Engineer: The target is the transcription activator effector binding protein from Desulfovibrionaceae, possibly a single domain of it: MDVKIWTLDPAKLAYVEHVGPYSEVSKAWEKLCAWAGPNGLFNEKTKFYGVYYDDPGEVAPEALRSEACITIENEIAGTPEVKFKDFEGGKYAVATHLGPYEELVGSWTKFYGEWLPQSGMEHADSPCFEQYLNDPRSTKPEHLVTLLLMPVK

The starting nanobody, numbered sequentially along its chain, is: EVQLLESGGGEVQPGGSLRLSCAASGFSLATYSMSWYRQAPGKQREWVSTIDFFFNKNYAESVKGRFTISRDNAKNTLYLQMSSLRAEDTAVYYCAKVEGPPFEIYRGDELEFYWGQGTLVTVKP

A model of the two together, with the target as the first chain:
């Protein structure tokens, strides 16, 4: 597993919460995009994050917590479901996943269970998240690129 | 109601240039992957170029280095800049919206498209 250490810059985030099966997180993305698109918030610098708080092996599907997030340059009027928060940035271990999203759990298992114990680093007190680099609507599953971002100390 | 309206086609000499436009209405173009396809007389519709939601651009090998896809989110418009045109580029060019909600994590299906009406490009022999 090829892992790089990055220092991520702080950013403002707009996000929509999702409670339920992770397979249904696209519902949060629909709401976020329906707001962000007409408001002109998408450009070449926009980053797209998925934050997954709960272990599907330990939490019932209907109670799983996740967020659809985008970076924004300035806060604007939201909706009842579109919220804002600051991303503080910091030191992250970054792994690249090339392939179908259904295989992401395997990459996370290697990243957390194999790479991290041998790295000499520790998981910091911030969530792990994913950064999506291309669009599943126009990309074959074997060509999808996802960054796995683990805060480290 | 979703609509895609292509324009900018016409007749051009070999080596010439054209800029195609696709005006979108009924949705925000910014939140979708958008493609150009073309269909020459008597042939199947073939893929030309895609610009995705993330601004990644991809091109068919036959047009690389000659065609540039872009979008203007403020004008809700997709573009195809065509240069160094050849006789084999003669076709009806279609703008296409890739259907579906954004970020379906468990989507494993074939792509579905909403198609525009097309604009004719004729490159003289």
């Amino acid at each position: 597993m090829d892992v790089k250490i990055w220092t991520l810059d702080p950013a403002k985030l707009a996000y929509v919460e999702h409670v339920g099966p992770y397979s249904e997180v696209s519902k949060a993305w629909e709401k976020l995009c329906a707001w962000a698109g007409p408001n002109g918030l998408f450009n070449e610098k926009t980053k797209f994050y998925g934050v997954y708080y709960d272990d599907p092996g330990e939490v019932a599907p209907e109670a799983l917590r996740s967020e659809a997030c985008i970076t924004i340059e300035n806060e604007i009027a939201g909706t009842p479901e579109v919220k804002f928060k600051d991303f503080e940035g910091g030191k992250y271990a970054v792994a690249t996943h090339l392939g179908p999203y259904e295989e992401l759990v395997g990459s996370w298992t290697k990243f957390y269970g194999e790479w991290l114990p041998q790295s000499g680093m520790e998981h910091a007190d911030s969530p792990c998240f994913e950064q999506y680099l291309n669009d599943p609507r126009s990309t074959k599953p074997e060509h999808l690129v996802t960054l796995l971002l683990m805060p480290v100390k | 109601e979703v609509q895609l309206l292509e324009s900018g086609g016409g007749e051009v000499q070999p080596g010439g240039s054209l800029r195609l436009s696709c005006a979108a209405s009924g949705f925000s173009l910014a939140t979708y992957s958008m493609s150009w396809y073309r269909q020459a007389p008597g042939k199947q519709r073939e893929w030309v170029s895609t610009i995705d939601f993330f601004f990644n651009k991809n091109y068919a090998e036959s047009v690389k280095g000659r065609f540039t896809i872009s979008r203007d989110n403020a004008k809700n418009t997709l573009y195809l800049q065509m240069s160094s045109l050849r006789a084999e580029d003669t076709a009806v060019y279609y703008c296409a919206k890739v259907e579906g909600p954004p970020f379906e994590i468990y989507r494993g299906d074939e792509l579905e498209f909403y198609w525009g009406q097309g604009t004719l490009v004729t490159v003289k022999p």

Analyst: Every structure here is a computed model of the two proteins together, and every binding outcome is a prediction from those models rather than a measurement.

Engineer: What does F103N do in the binder's CDR3?

Analyst: It ranks lower than the start, which remains the working design. The binder's Phe103 rests against an aromatic cluster on the target, made of Trp29, Phe48 and Tyr132. A small, polar asparagine probably suits that surface poorly, but the variant cannot be placed reliably, so its contacts are unknown.

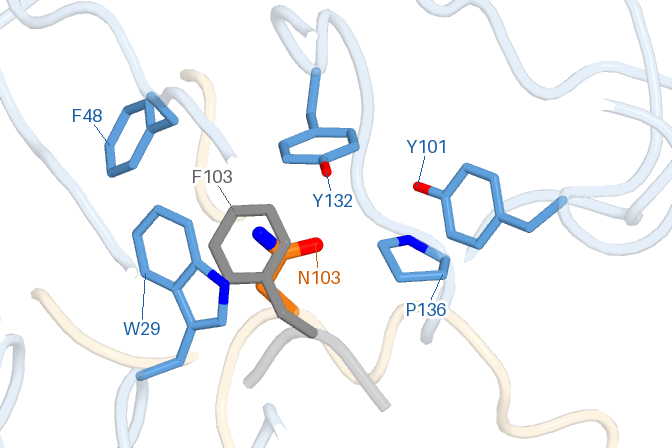
F103N is shown with the old side chain gray, the new one orange, and target residues including Trp29, Phe48 and Tyr132 blue. Here and below, any dashes link polar atoms that lie close in one sampled model; the text goes by what most predictions agree on, which may be fewer bonds.

Engineer: How about F53M, in CDR2?

Analyst: This variant ranks far higher and becomes the working design. Phenylalanine touches the target's Cys33, Phe42, Phe48 and Asp135, while methionine keeps the hydrophobic partners and drops the aspartate. A flexible chain may fit this patch without pressing a ring against a charged group.

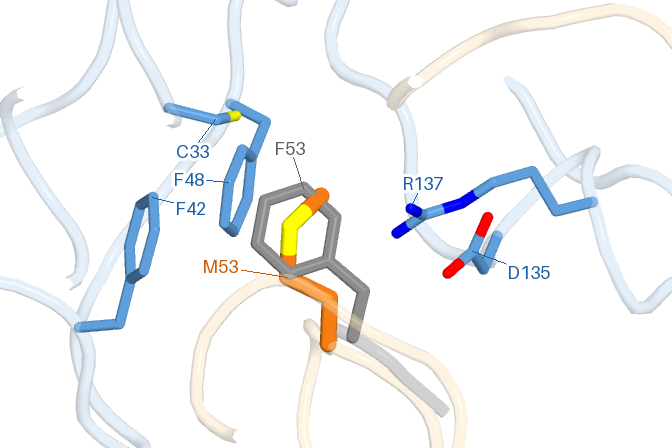
F53M appears with the target's Cys33, Phe42, Phe48 and Asp135.

Engineer: What happens with P102L/E104G/I105V in CDR3?

Analyst: The combination is inferior by the score and is set aside. Leucine at 102 keeps the target's Trp29 but trades Glu30 and Cys33 for Arg137 and a backbone hydrogen bond to Ser26. Position 104 only grazes the target either way, and 105 moves from the target's Tyr101 to Ser23 and Ser26. Despite some gains elsewhere, the binder's Asp52 and Asn73 lose hydrogen bonds. That suggests a shifted fit, with no single replacement clearly responsible.

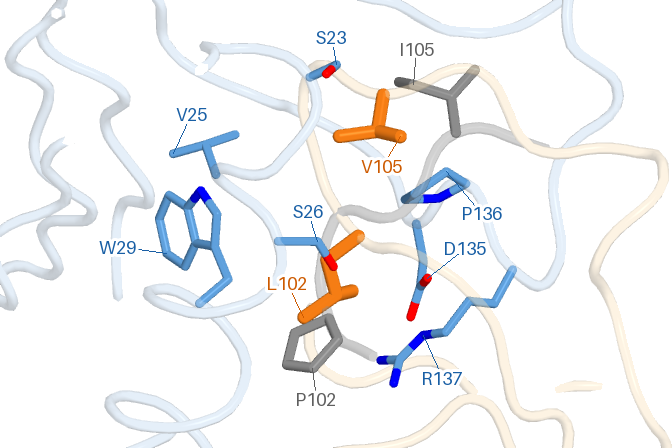
P102L and I105V are shown near the target's Ser23, Ser26, Trp29 and Arg137, with the old binder overlaid on the new pose.

Engineer: And Y106W, in the same loop?

Analyst: It is predicted to stabilize the complex and is carried forward. Both residues make a backbone hydrogen bond with the target's Pro136 and touch Lys140. Tryptophan also covers Ser138 and Thr139 in that target loop, and the binder's Leu111 picks up Ser138. The broader ring plausibly buries more of the loop's surface.

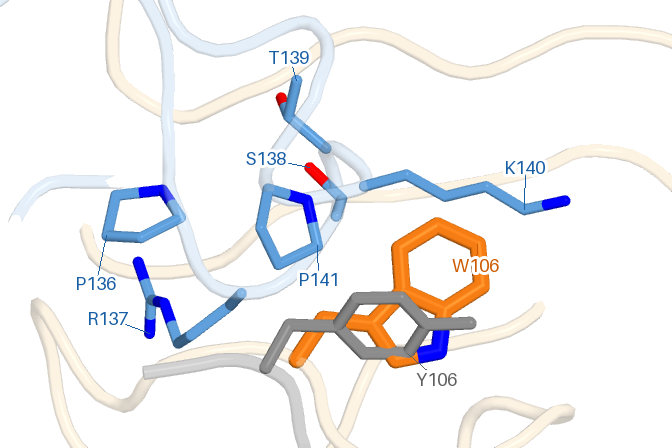
Y106W sits beside the target loop from Pro136 to Pro141.

Engineer: How does G100E, also in CDR3, compare?

Analyst: It ranks lower, so glycine stays. Glutamate preserves the backbone hydrogen bond to the target's Arg137 and adds packing against it. Other contacts appear too, but the binder's Ala30 leaves target Gly37, its Met53 leaves target Phe42, and its Glu104 loses a backbone bond to Arg137. Making room for a side chain here may disturb the wider interface.

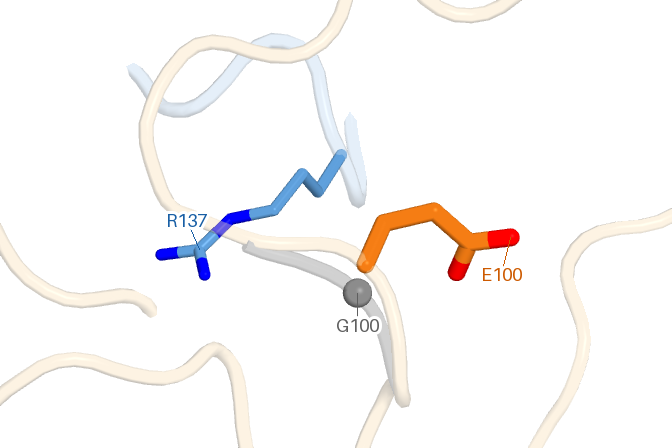
G100E is drawn with the target's Arg137.

Engineer: What about N56V in CDR2?

Analyst: The variant is inferior by the score and is not kept. Asparagine hydrogen-bonds to the backbone of the target's Leu133, which a valine side chain cannot do. Valine leans on the target's Asn134 instead, and the binder's Leu111 loses target Ser138. The new packing apparently does not repay those losses in this setting.

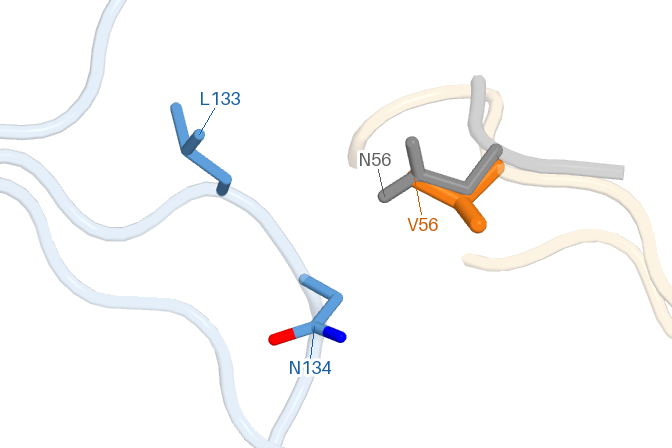
N56V is shown next to the target's Leu133 and Asn134.

Engineer: What comes of I105M/L111P/F113L in CDR3?

Analyst: Together they rank higher, giving a new working design. Isoleucine at 105 meets the target's Tyr101, and the longer methionine extends to Pro136 and Leu144 as well. Proline at 111 gives up the target's Ser138 and only brushes Arg137, while 113 has no lasting contact before or after. The binder's Glu104 loses its backbone bond to Arg137. The added hydrophobic reach at 105 could explain the gain, but it is not isolated.

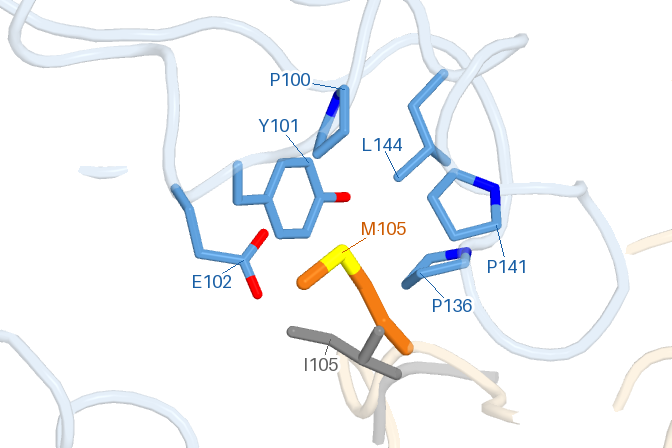
I105M is pictured among the target's Tyr101, Pro136, Pro141 and Leu144.

Engineer: And R107K, in that loop too?

Analyst: The ranking is essentially unchanged, and the working design keeps arginine. Neither positively charged side chain holds a steady contact with the target. The binder's Glu104 gains a hydrogen bond to target Ser26 and its Met105 reaches target Pro100, without a clear benefit.

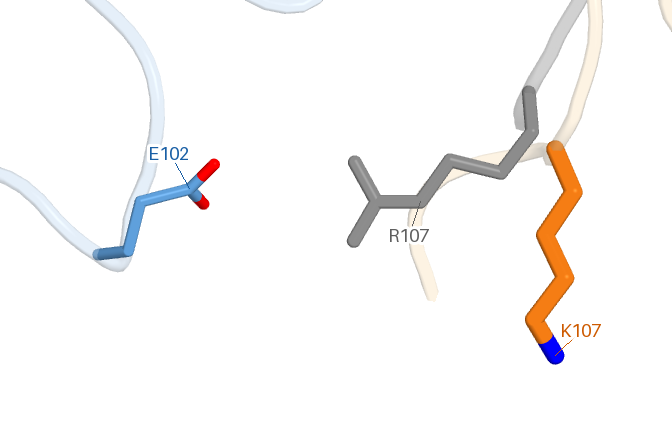
R107K is drawn with the target's Glu102.

Engineer: How does S33N fare in CDR1?

Analyst: It is predicted to destabilize the complex severely, so serine stays. Serine hydrogen-bonds to the target's Asp135 and Ser138. Asparagine keeps the Ser138 bond but merely touches Asp135. The binder's Asp52 also loses its bond to the Asp135 backbone, and its Val98 and Met105 lose packing, although hydrogen bonds form elsewhere. The small hydroxyl seems to fit a polar network that the larger amide upsets.

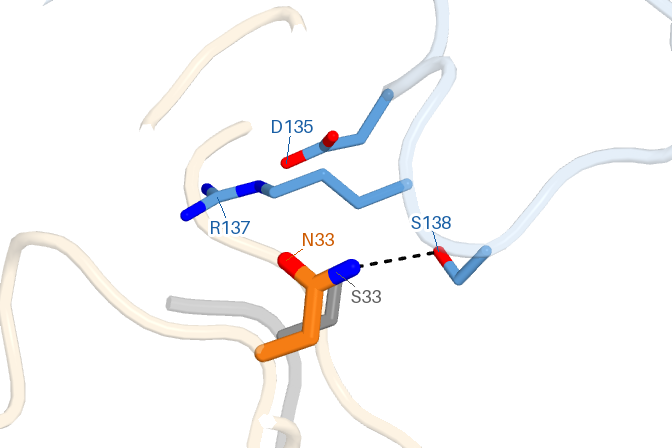
S33N appears with the target's Asp135, Arg137 and Ser138.

Engineer: What about S28T/N56V/M105Y, with a replacement in each CDR?

Analyst: This variant is superior by the score, and all three replacements enter the working design. Threonine at 28 adds the target's Gly37 to an existing contact with Pro38. Tyrosine at 105 retains methionine's partners, adds the target's Glu102 and Pro141, and hydrogen-bonds to Glu102 and the Tyr101 backbone. A ring with a hydroxyl suits such a mixed surface. The binder's framework Asn73 also gains a bond to the backbone of target Phe42.

Valine at 56 again exchanges the bond to target Leu133 for contact with Asn134. Since it ranks lower alone, the others may be compensating for it, but their shares cannot be separated.

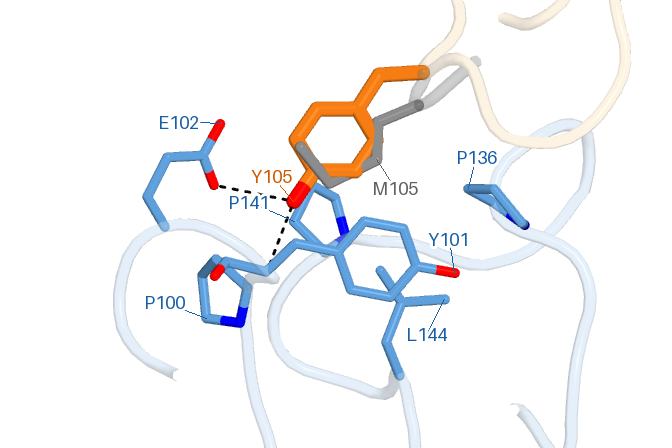
M105Y is shown with the target's Tyr101, Glu102, Pro136, Pro141 and Leu144.

Engineer: What does M53L/F54W/G100D do across CDR2 and CDR3?

Analyst: It ranks far lower and is dropped. In the working design, Met53 meets the target's hydrophobic patch, Phe54 lies against target Phe48 and the stretch from Tyr132 to Asp135, and Gly100 bonds to target Arg137. The variant has no trustworthy modeled arrangement, so contacts cannot tell us whether branching, bulk or charge is responsible.

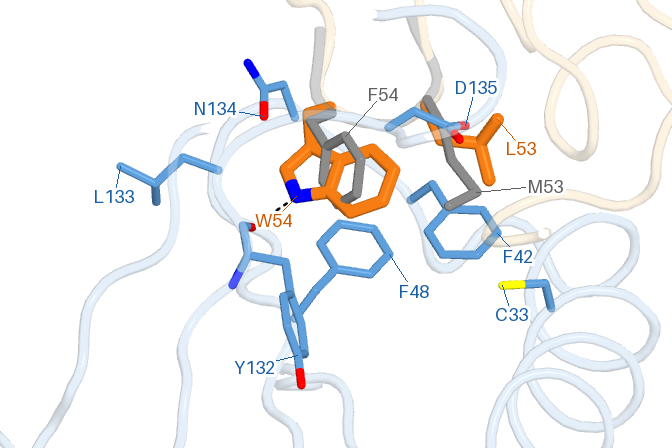
M53L and F54W are drawn near the target's Cys33, Phe42, Phe48, Tyr132 and Asp135.

Engineer: And T31V in CDR1?

Analyst: It comes out about level, and threonine is retained. Both residues touch the target's Cys33 and Phe42 and bond through their backbone to Arg137. Valine has nearly the same shape, so the threonine hydroxyl appears to matter little.

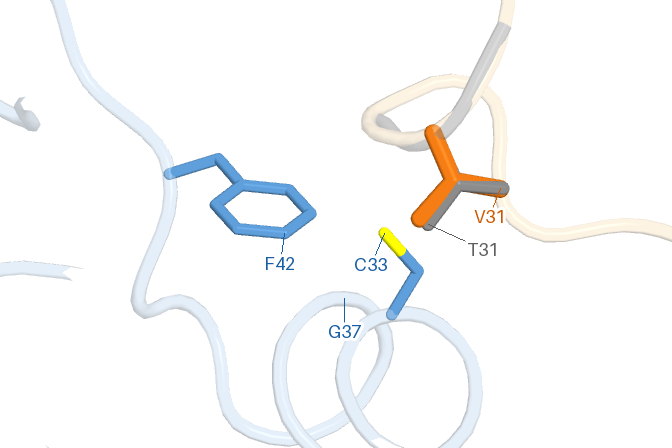
T31V sits by the target's Cys33, Gly37 and Phe42.

Engineer: How does M53E, in CDR2, turn out?

Analyst: By the score it is far inferior, so methionine stays. Glutamate abandons the target's Cys33, Phe42 and Phe48. It forms a salt bridge with the target's Arg137 but also lies close to the negatively charged Asp135. Lost hydrophobic packing and charge repulsion probably outweigh the bridge.

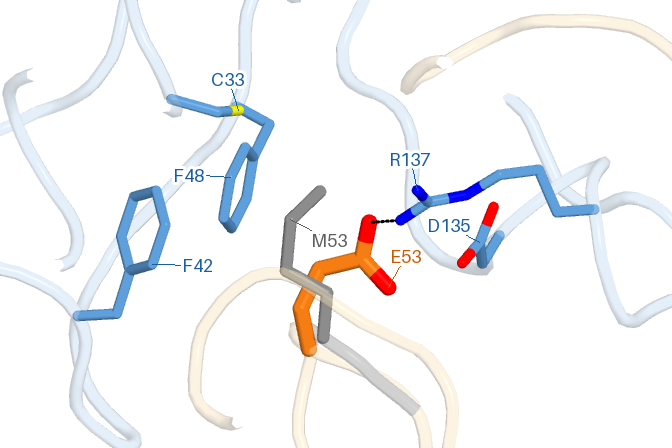
M53E is pictured with the target's Cys33, Phe42, Phe48, Asp135 and Arg137.

Engineer: What about T31Q/G100L/Y105F, in CDR1 and CDR3?

Analyst: The set is predicted to destabilize the complex greatly and is not adopted. Glutamine at 31 loses the target's Phe42. Leucine at 100 keeps the backbone bond to target Arg137 and adds packing there. Phenylalanine at 105 makes none of tyrosine's hydrogen bonds and retains only the target's Tyr101 and Pro136. Elsewhere, the binder's Phe103 leaves target Phe48, and its Asp52 comes near the like charge of target Asp135. Any of the replacements could contribute.

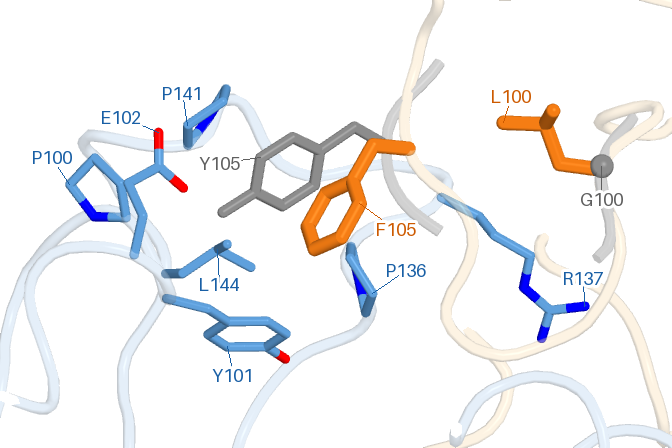
G100L and Y105F appear with the target's Tyr101, Glu102, Pro136 and Arg137.

Engineer: And F55N/P102Q/Y105R, in CDR2 and CDR3?

Analyst: That variant ranks much lower, leaving the working design as it is. Before the change, position 55 contacts the target's Phe42, Asn43 and Glu44, position 102 rests on its helix at Trp29, Glu30 and Cys33, and 105 occupies the site around its Tyr101. Exchanging these rings for flexible polar chains may remove important packing, but the new pose is too uncertain to confirm that.

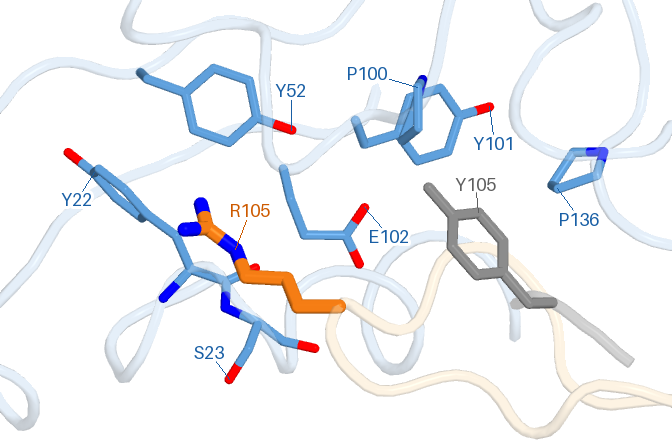
Y105R is shown near the target's Tyr101, Glu102 and Pro136, with the variant overlaid on the earlier design's pose.

Engineer: What happens with T28S/F54M/P102G, spanning the three CDRs?

Analyst: It is far inferior by the score and is set aside. Serine at 28 loses the target's Gly37, and methionine at 54 loses its Leu133. Glycine at 102 gives up nearly all of proline's contact with the target helix and may loosen CDR3. The binder's Ala30, Thr31 and Asn73 all lose their hold on target Phe42. The cost cannot be assigned to one replacement.

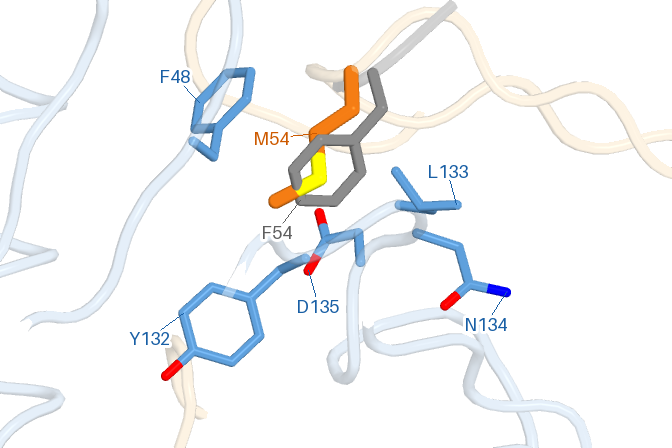
F54M is drawn with the target's Phe48 and Tyr132 through Asp135.

Engineer: Which design is best overall?

Analyst: The working design formed by S28T/N56V/M105Y, which ranks far higher than the start and has a confidently predicted interface. Relative to the start it carries S28T/F53M/N56V/I105Y/Y106W/L111P/F113L: EVQLLESGGGEVQPGGSLRLSCAASGFTLATYSMSWYRQAPGKQREWVSTIDMFFVKNYAESVKGRFTISRDNAKNTLYLQMSSLRAEDTAVYYCAKVEGPPFEYWRGDEPELYWGQGTLVTVKP

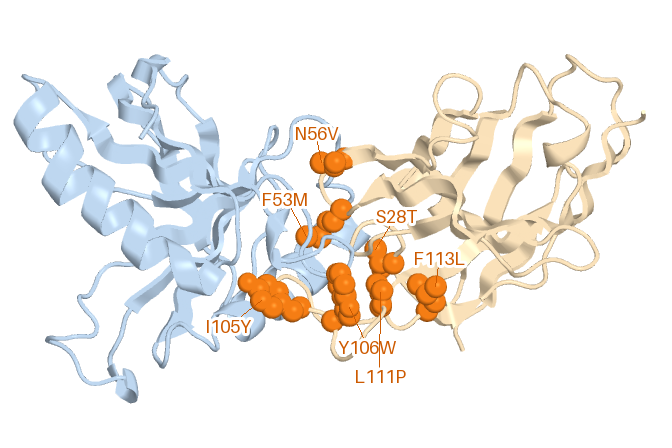
The whole final complex is shown with the target pale blue, the binder pale orange, and side chains that differ from the start as orange spheres.

Engineer: So what does this target want from a binder?

Analyst: The predictions favor hydrophobic cover over the target's Trp29, Cys33, Phe42 and Phe48. On the binder, that means methionine at 53 and an aromatic ring at 103. Its Phe54, Phe55 and Pro102 also line this surface, though their support comes only from combined replacements. At 31, threonine and valine serve about equally.

Along the target loop from Asp135 to Lys140, the predictions favor a small hydroxyl at binder position 33, glycine at 100 and a broad tryptophan at 106. Tyrosine at binder position 105 offers both packing and hydrogen bonds around the target's Tyr101 and Glu102, although its effect is never isolated.

They disfavor a negative charge at 53, asparagine at 33 or 103, and valine at 56 as a lone replacement. Every variant with a side chain at 100 also ranks lower. A new contact, even a salt bridge, is not expected to strengthen binding if it costs the hydrophobic patch or the hydrogen bonds around the target's Asp135.